# Reading a nanobody interface on ribosomal protein eS24

The starting design is a 113-residue nanobody modelled against small ribosomal subunit protein eS24 from a Thermoprotei archaeon. The structures and binding effects described here, however believable, are all computed, not measured.

Target sequence: MSSPKWTFEITKERENKLIGRKELLVLIKHVGMGTPARYEVRERIAKAFNIPIDLVYVRSLRTEYGKGESIAEVHIYNDPKRALAFEPEHIRIRNLPPEERKKVLEAKRRG

Starting nanobody: DVQLQASGGGSVQAGGSLRLSCVASQNIDSFEVMGWYRQVPGSQRERVALIQIRSTFYAGSVEGRFTISRDNAKNSIYLQMNNLKPEDSAVYYCRAVDDDPYWGQGTQVTVSS

Structure prediction before any mutation:
């Protein structure tokens, strides 16, 4: 029994050797569904490629209306230190699940 | 239920070539990602090459020397390894992913200088 789920296909890849990351364009097919959240795309790609999740970031996610498809720009870093240095904080925060994102934003207000 | 059979390993001199094969027990169109990993004793498995439909990803140490490919009619993926170096010596594992990851048995590659 297959369950309905969105699928993804990498359509373009470029390596940025200066920063130490791969930059992917990912086609997401989600016909009959809403657009998946950034953290869902992040987790699915990390799991599928067997890559630690702290190396993977969804930079942007845009929906192609009328087709049930979206295009994601995904960065995969060589190591976590590079990700912290080069991936903007607001992108790193947006890539968190809702509960974790809420906690981080609350901590920033306090401090 | 998914069975992956890796083969094609062996011993070669540095500079030589080998071609690894991985045959799946089912149609590989259903997998999101397939690929090759390798492991030397005392280390974790490391990613060597991944393939998804037409996109390929390589570890930097093998880029330009290794080529991953797929043949849907034979339910197989391949790793063409050229200009082999002693540091490429390892047990090579095939991996496929749908909802769950599946691993094949390893095949030994030994490169002597």
């Amino acid at each position: 029994m297959s369950s309905p789920k969105w699928t993804f296909e990498i359509t373009k890849e470029r390596e940025n050797k200066l920063i130490g990351r791969k930059e992917l364009l990912v086609l997401i097919k989600h016909v009959g569904m809403g657009t998946p959240a950034r953290y869902e795309v992040r987790e699915r790609i990390a799991k599928a490629f067997n890559i630690p999740i702290d190396l993977v970031y969804v930079r942007s996610l845009r929906t192609e209306y009328g087709k049930g498809e979206s295009i994601a720009e995904v960065h995969i870093y060589n190591d976590p230190k590079r990700a912290l240095a080069f991936e903007p904080e607001h992108i790193r925060i947006r890539n968190l699940p809702p509960e974790e994102r809420k906690k981080v934003l609350e901590a920033k207000r306090r401090g | 239920d998914v069975q992956l059979q890796a083969s094609g390993g062996g011993s070669v001199q540095a500079g030589g070539s080998l071609r690894l094969s991985c045959v799946a027990s089912q149609n590989i169109d259903s997998f999101e990602v397939m690929g090759w990993y390798r492991q030397v004793p005392g280390s974790q498995r490391e990613r060597v090459a991944l393939i998804q439909i037409r996109s390929t990803f390589y570890a930097g140490s093998v880029e330009g020397r290794f080529t991953i490919s797929r043949d849907n009619a034979k339910n197989s993926i391949y790793l063409q390894m050229n200009n082999l170096k002693p540091e490429d010596s390892a047990v090579y594992y095939c991996r496929a992913v749908d909802d769950d990851p599946y691993w094949g048995q390893g095949t030994q590659v030994t490169v002597s200088s």

Numbering runs sequentially along each chain, without an antibody scheme. The nanobody's CDR2 lies along the target strand bearing Phe8, Glu9 and Ile10. CDR3 and framework Tyr37 meet the end of a target helix, from Lys47 to Phe49, and the Asn50 just beyond it. CDR1 touches both strand and helix.

## Trial 1: Position 33

The mutation is isoleucine in place of Val33, a CDR1 residue resting against target Ala48 and Phe49. It is predicted to strengthen binding, and Ile33 is carried forward. The longer side chain keeps Ala48 but leaves Phe49, and some packing elsewhere disappears, so the contacts do not explain the gain.

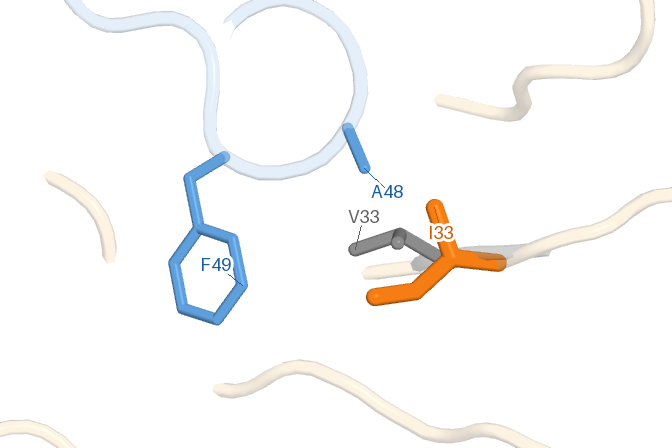
Isoleucine in place of Val33 near target Ala48 and Phe49, with the old side chain gray, the new one orange and target residues blue. In every panel, a dashed line is a polar contact in that particular model; the text goes by what most predictions agree on, which may be fewer bonds.

## Trial 2: Positions 57 and 98

Asparagine goes in place of Phe57, which packs from CDR2 against target Ile10 and Glu13, and serine in place of Asp98, a CDR3 residue with no consistent partner. The pair outperforms the best design so far in silico, and both mutations stay. Asn57 retains Ile10 and hydrogen-bonds to Glu13, while the Ser98 backbone bonds to target Lys47. An amide plausibly suits a neighboring carboxylate better than a ring does, though this trial cannot divide the credit.

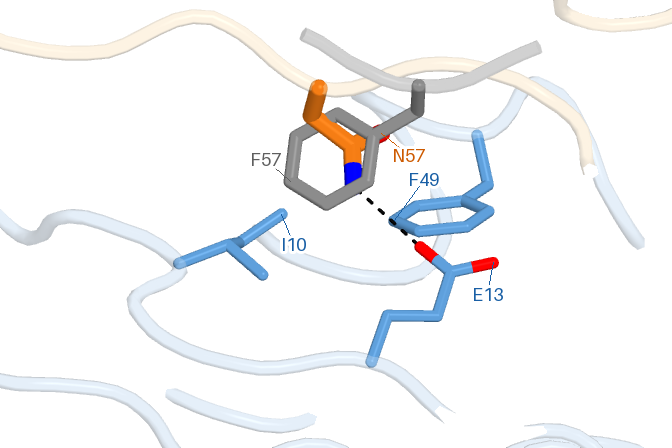
Asparagine in place of Phe57, with target Ile10, Glu13 and Phe49.

## Trial 3: Position 54

Here threonine stands in place of CDR2 Arg54, whose positive charge sits close to target Lys29. Predicted binding is essentially unchanged, so arginine remains. Thr54 removes the like-charge pairing and hydrogen-bonds to target Glu9, which suggests that the repulsion costs little.

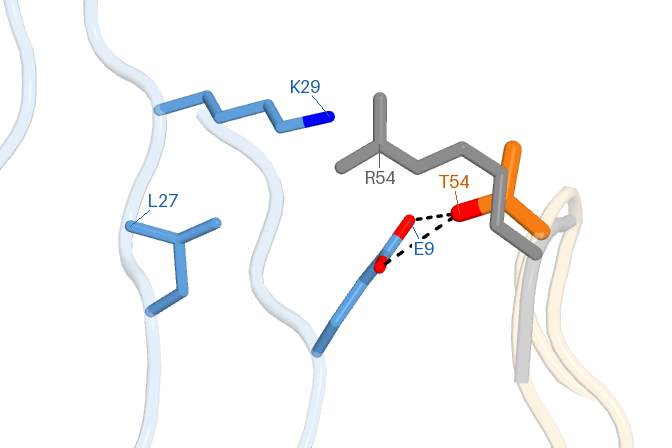
Threonine in place of Arg54, with target Glu9, Leu27 and Lys29.

## Trial 4: Position 99

This trial puts phenylalanine in place of CDR3 Asp99, whose backbone hydrogen-bonds to target Lys47. The predicted effect is neutral, and the mutation is dropped. The ring only grazes target Ser2 and Lys47, apparently finding no pocket to fill. Gains elsewhere, including binder Val97 against target Ala48, may offset the lost bond.

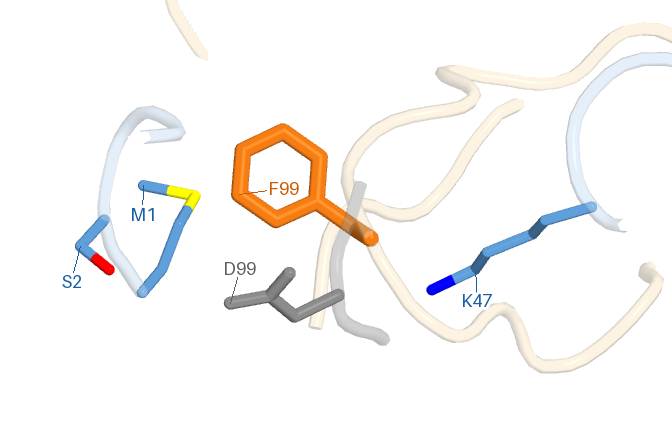
Phenylalanine in place of Asp99, with target Met1, Ser2 and Lys47.

## Trial 5: Positions 33 and 102

Valine returns in place of Ile33, which now packs against target Phe8, along with phenylalanine in place of Tyr102, a CDR3 residue without a lasting contact. By the model, the variant is about as likely to bind as the best design so far, and neither mutation is kept. Val33 settles against target Ala48, and Phe102 stays unengaged. Isoleucine's earlier advantage may depend on its surroundings, or be masked by the second mutation.

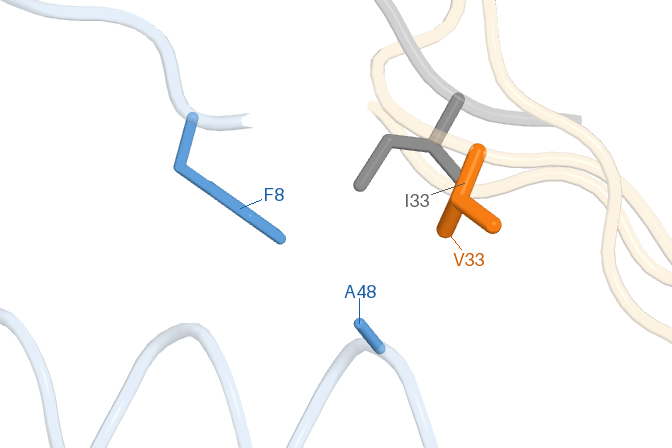
Valine in place of Ile33, with target Phe8 and Ala48.

## Trial 6: Positions 32 and 95

Methionine goes in place of CDR1 Glu32, and aspartate in place of CDR3 Arg95. Glu32 touches target Thr7, hydrogen-bonds to the backbone of target Phe8 and forms a salt bridge with target Arg44. Arg95 hydrogen-bonds to the backbone of target Lys47.

The variant is predicted to bind far worse and is discarded. The model cannot place it reliably, so there are no new contacts to read. Either mutation could be responsible, although aspartate is a poor chemical match for the free carbonyl oxygens at a helix end.

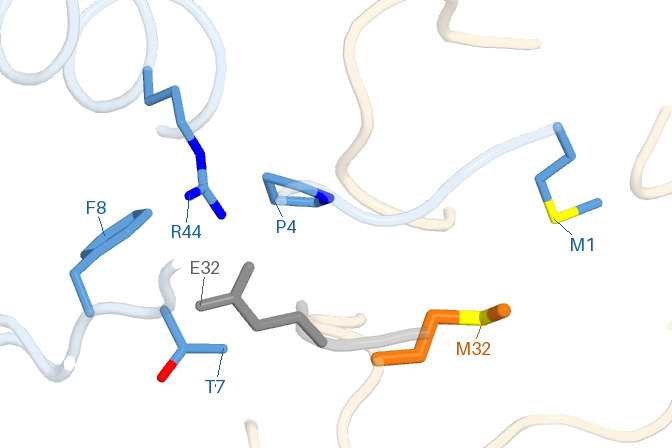
Methionine in place of Glu32, overlaid on the earlier design's pose, with target Met1, Pro4, Thr7, Phe8 and Arg44.

## Trial 7: Position 98

Aspartate comes back in place of Ser98, whose backbone bonds to target Lys47. Predicted binding holds level, and serine stays. Asp98 makes the same bond, as a main-chain interaction readily allows. This points to Asn57 as the likelier source of the gain in trial 2.

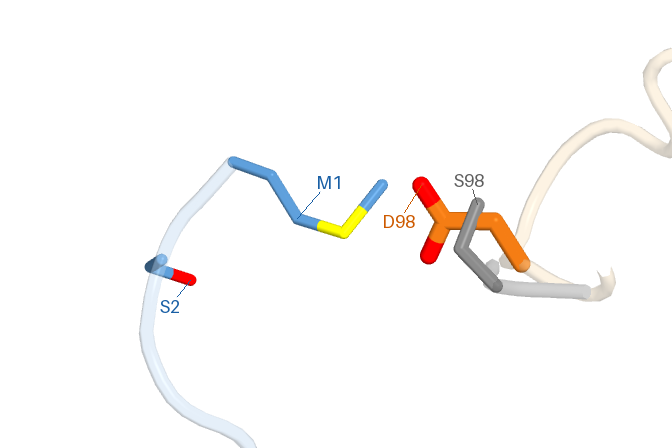
Aspartate in place of Ser98, with target Met1 and Ser2.

## Trial 8: Position 98

Next comes leucine in place of Ser98, again at the backbone link to target Lys47. The variant performs on a par with the best design so far in silico and is not adopted. Leu98 finds no stable partner, and binder Asn57 loses its bond to target Glu13. Neither bond seems indispensable, and position 98 appears to tolerate quite different side chains.

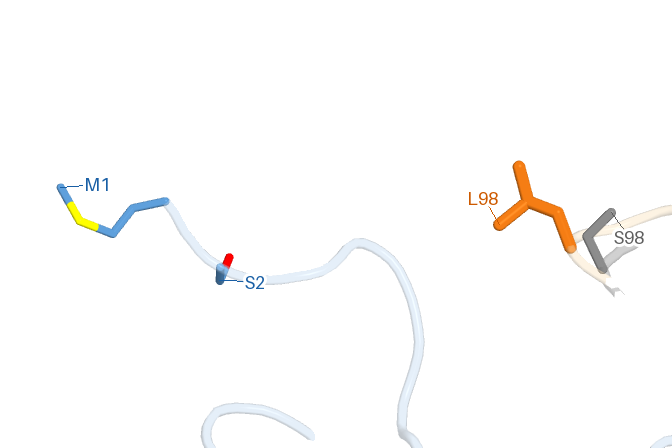
Leucine in place of Ser98, with target Met1 and Ser2.

## Trial 9: Position 95

The mutation is histidine in place of Arg95, the hydrogen-bond donor to the target's Lys47 backbone. The predicted effect is strongly negative, so arginine is retained. His95 merely brushes target Ala48. Binder Ile33 also loses target Phe8, and the backbone bonds from binder Arg45 and Ser98 disappear. Histidine is probably too short, and too seldom charged, to cap the helix end as arginine can.

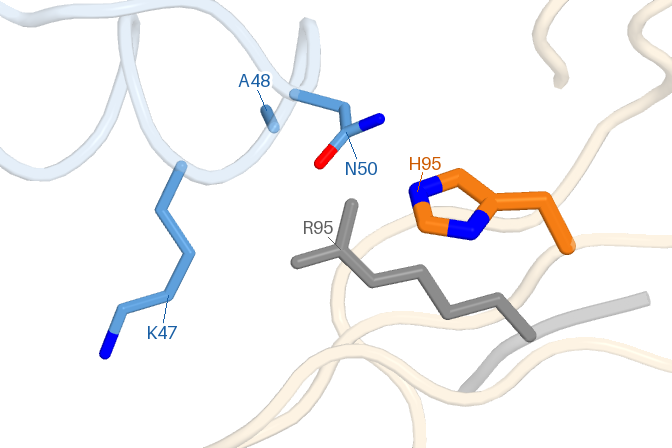
Histidine in place of Arg95, with target Lys47, Ala48 and Asn50.

## Trial 10: Position 52

Lysine goes in place of Gln52, a CDR2 residue that hydrogen-bonds to the backbone of target Phe8. By the model, the nanobody is much less likely to bind, and the mutation is rejected. No dependable arrangement of the complex emerges. An amide can both donate and accept hydrogen bonds along a strand edge, whereas lysine only donates and brings a charge that may be hard to accommodate.

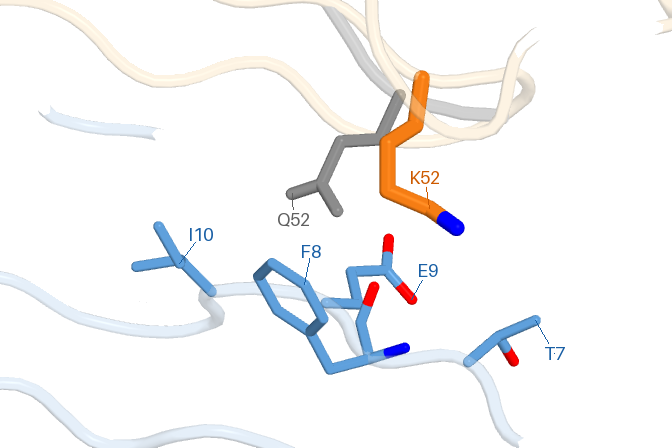
Lysine in place of Gln52, overlaid on the earlier design's pose, with target Thr7, Phe8, Glu9 and Ile10.

## Trial 11: Position 95

Now phenylalanine is tried in place of Arg95 and its bond to the target's Lys47 backbone. This variant underperforms by a wide margin in silico and is set aside. The ring does pack against target Ala48 and Asn50, but it cannot donate a hydrogen bond. Taken with the histidine result, this suggests that the site needs a long, positively charged donor, and that bulk is no substitute.

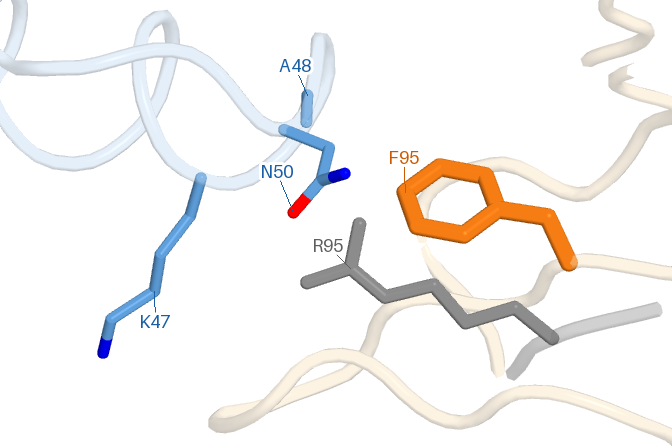
Phenylalanine in place of Arg95, with target Lys47, Ala48 and Asn50.

## Trial 12: Position 101

This trial has alanine in place of Pro101, a CDR3 residue making no regular contact with the target. The design is predicted to bind better, and Ala101 is kept. Alanine itself only skims target Lys47, but binder Glu32 gains packing on target Phe8, and binder Gln52 and Arg54 engage target Glu9. Removing proline's backbone constraint may let the nanobody seat differently, although similar contacts appear in neutral trials too.

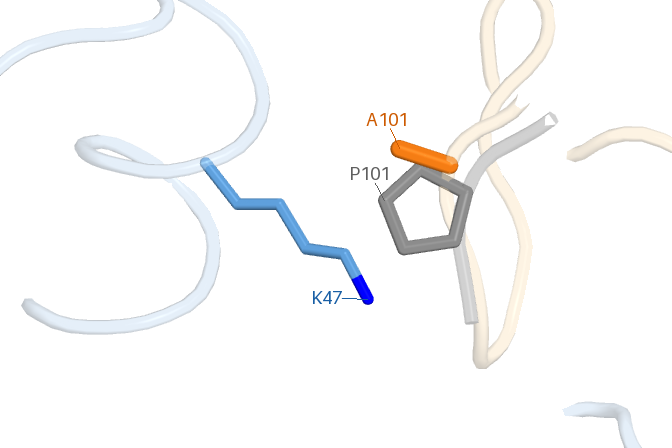
Alanine in place of Pro101, with target Lys47.

## Trial 13: Position 54

Threonine is tested again in place of Arg54, which now packs on target Glu9 and bonds to it through its own backbone, still near target Lys29. The model predicts no real change in binding, and arginine stays. Thr54 preserves the backbone bond and adds a side-chain bond to Glu9. Both threonine trials suggest that relieving this charge pairing offers little.

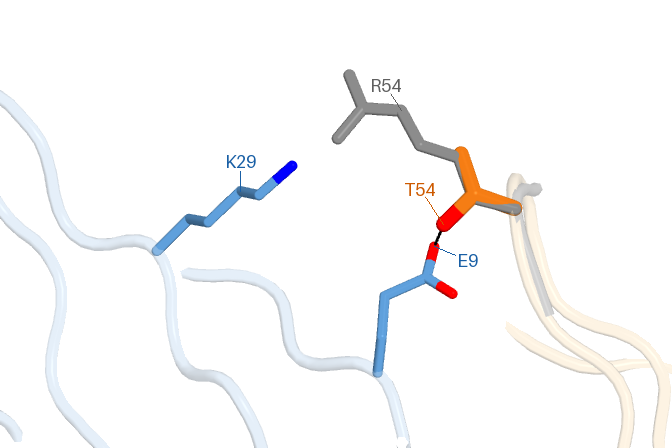
Threonine in place of Arg54, with target Glu9 and Lys29.

## Trial 14: Position 99

Asparagine goes in place of Asp99, which touches target Ser2 and keeps its backbone bond to target Lys47. The predicted effect is positive, and Asn99 joins the best design so far. It holds that bond while adding hydrogen bonds to the target's Ser2 side chain and its Ser2 and Ser3 backbone, and it packs against target Pro4. The likely reason is that an amide can donate to backbone carbonyls, which neither aspartate nor phenylalanine can do.

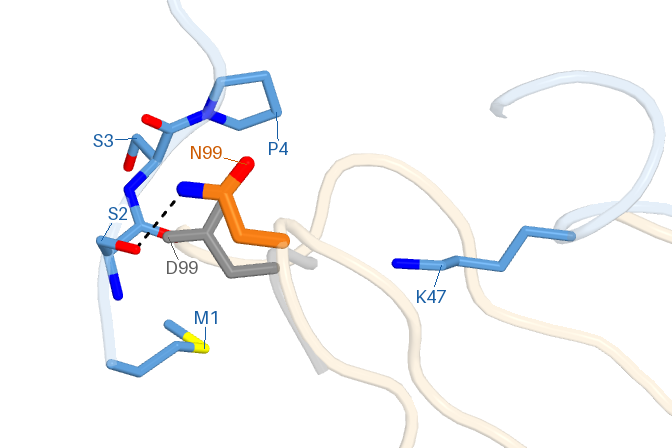
Asparagine in place of Asp99, with target Met1, Ser2, Ser3, Pro4 and Lys47.

## Trial 15: Positions 29 and 32

In CDR1, serine goes in place of Asp29, which has no persistent contact, and threonine in place of Glu32, which packs on target Phe8, bonds to its backbone and pairs with target Arg44. Together they are predicted to strengthen binding, and both are carried forward.

Ser29 remains free, while Thr32 gives up the salt bridge and packs against target Pro4. In CDR2, Gln52 loses its bond to the target's Phe8 backbone, but it and Asn57 gain packing on target Ile10, and Ile53 meets target Thr7. A closer fit along the strand may outweigh the losses, though neither mutation can be credited alone.

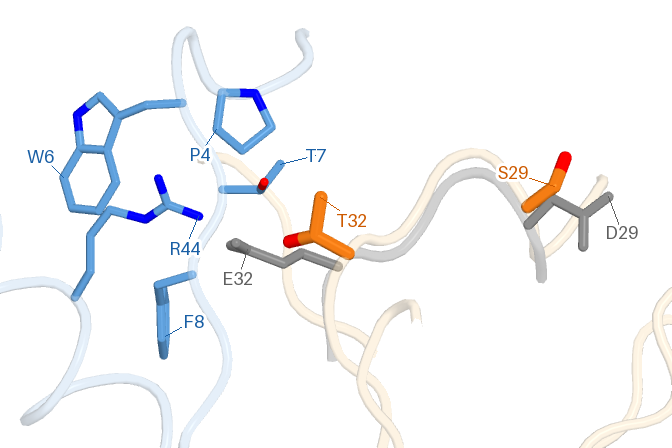
Threonine in place of Glu32 and serine in place of Asp29, with target Pro4, Trp6, Thr7, Phe8 and Arg44.

## Trial 16: Positions 53 and 54

The mutations are leucine in place of Ile53, which rests on target Thr7, and phenylalanine in place of Arg54, whose backbone bonds to target Glu9. The pair is predicted to weaken binding severely and is not kept. The model gives no trustworthy placement. Altered branching at 53 or a ring at 54 could disturb CDR2's fit against the strand, but the two cannot be separated.

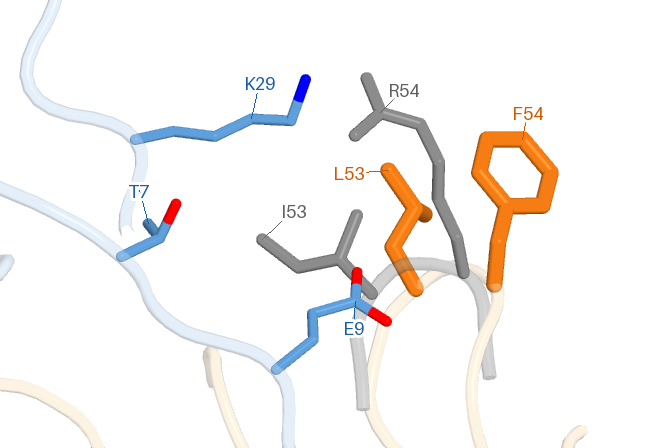
Phenylalanine in place of Arg54 and leucine in place of Ile53, overlaid on the earlier design's pose, with target Thr7, Glu9 and Lys29.

## Trial 17: Positions 31 and 32

Alanine goes in place of Phe31, and methionine in place of Thr32. These CDR1 residues pack against target Met1 and Pro4, respectively. The variant underperforms the best design so far in silico, so both original residues stay. Ala31 makes only glancing contact with target Pro4 and Thr7, Met32 shifts to Met1, and binder Asn99 loses its bond to the target's Ser3 backbone. Swapping the large and small side chains probably fits the target's N-terminus less well.

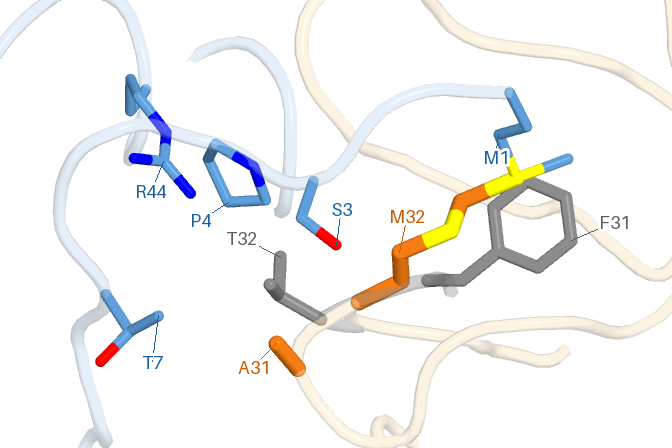
Methionine in place of Thr32 and alanine in place of Phe31, with target Met1, Ser3, Pro4, Thr7 and Arg44.

## Trial 18: Positions 95 and 102

Valine goes in place of Arg95, still bonded to the target's Lys47 backbone, and leucine in place of Tyr102, which now packs on target Met1. The model finds this variant far less likely to bind, and it is discarded. Its position on the target is too uncertain to read. Losing arginine is the likelier cause, given trials 9 and 11, but Leu102 may contribute.

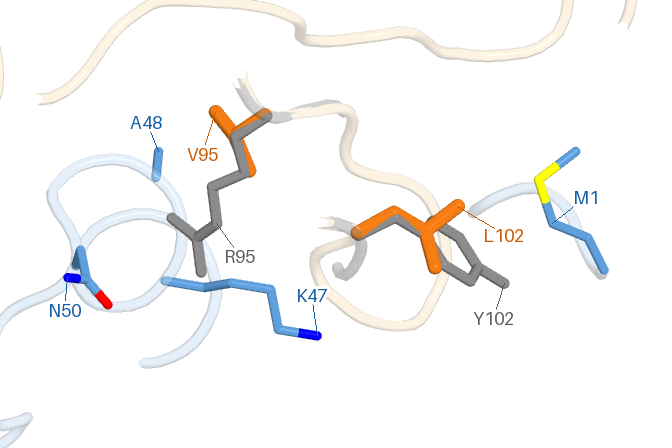
Valine in place of Arg95 and leucine in place of Tyr102, overlaid on the earlier design's pose, with target Met1, Lys47, Ala48 and Asn50.

## What this target wants from a binder

The best design overall comes from trial 15 and carries Ser29, Thr32, Ile33, Asn57, Ser98, Asn99 and Ala101. It is predicted to bind far better than the starting design, with a confidently modelled interface.

Final nanobody: DVQLQASGGGSVQAGGSLRLSCVASQNISSFTIMGWYRQVPGSQRERVALIQIRSTNYAGSVEGRFTISRDNAKNSIYLQMNNLKPEDSAVYYCRAVSNDAYWGQGTQVTVSS

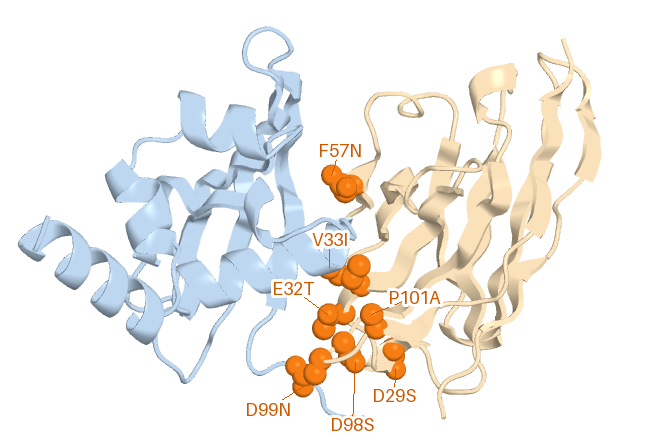
The whole final complex, with the target pale blue, the binder pale orange and side chains that differ from the start as orange spheres.

The predictions favor side chains that hydrogen-bond to the target's exposed backbone. The clearest case is binder Arg95, bonded to target Lys47 at the helix end, where every variant lacking it fares much worse. Along the strand they favor a neutral amide at binder position 52, which ends up bonded to the backbone of target Ile10, and probably another at 57, beside target Glu13. At the target's N-terminus they favor Asn99.

Packing supports these bonds, with binder Phe31 on target Met1, Thr32 on target Pro4, Ile33 on target Phe8 and Ile53 on target Thr7. The model also prefers alanine to proline at binder position 101. Position 98 is permissive, 54 accepts arginine or threonine, and the salt bridge to target Arg44 appears dispensable.

The predictions argue against replacing binder Arg95, putting lysine at 52, combining Leu53 with Phe54, or combining Ala31 with Met32. Extra hydrophobic bulk at 98 or 99 brings no predicted benefit.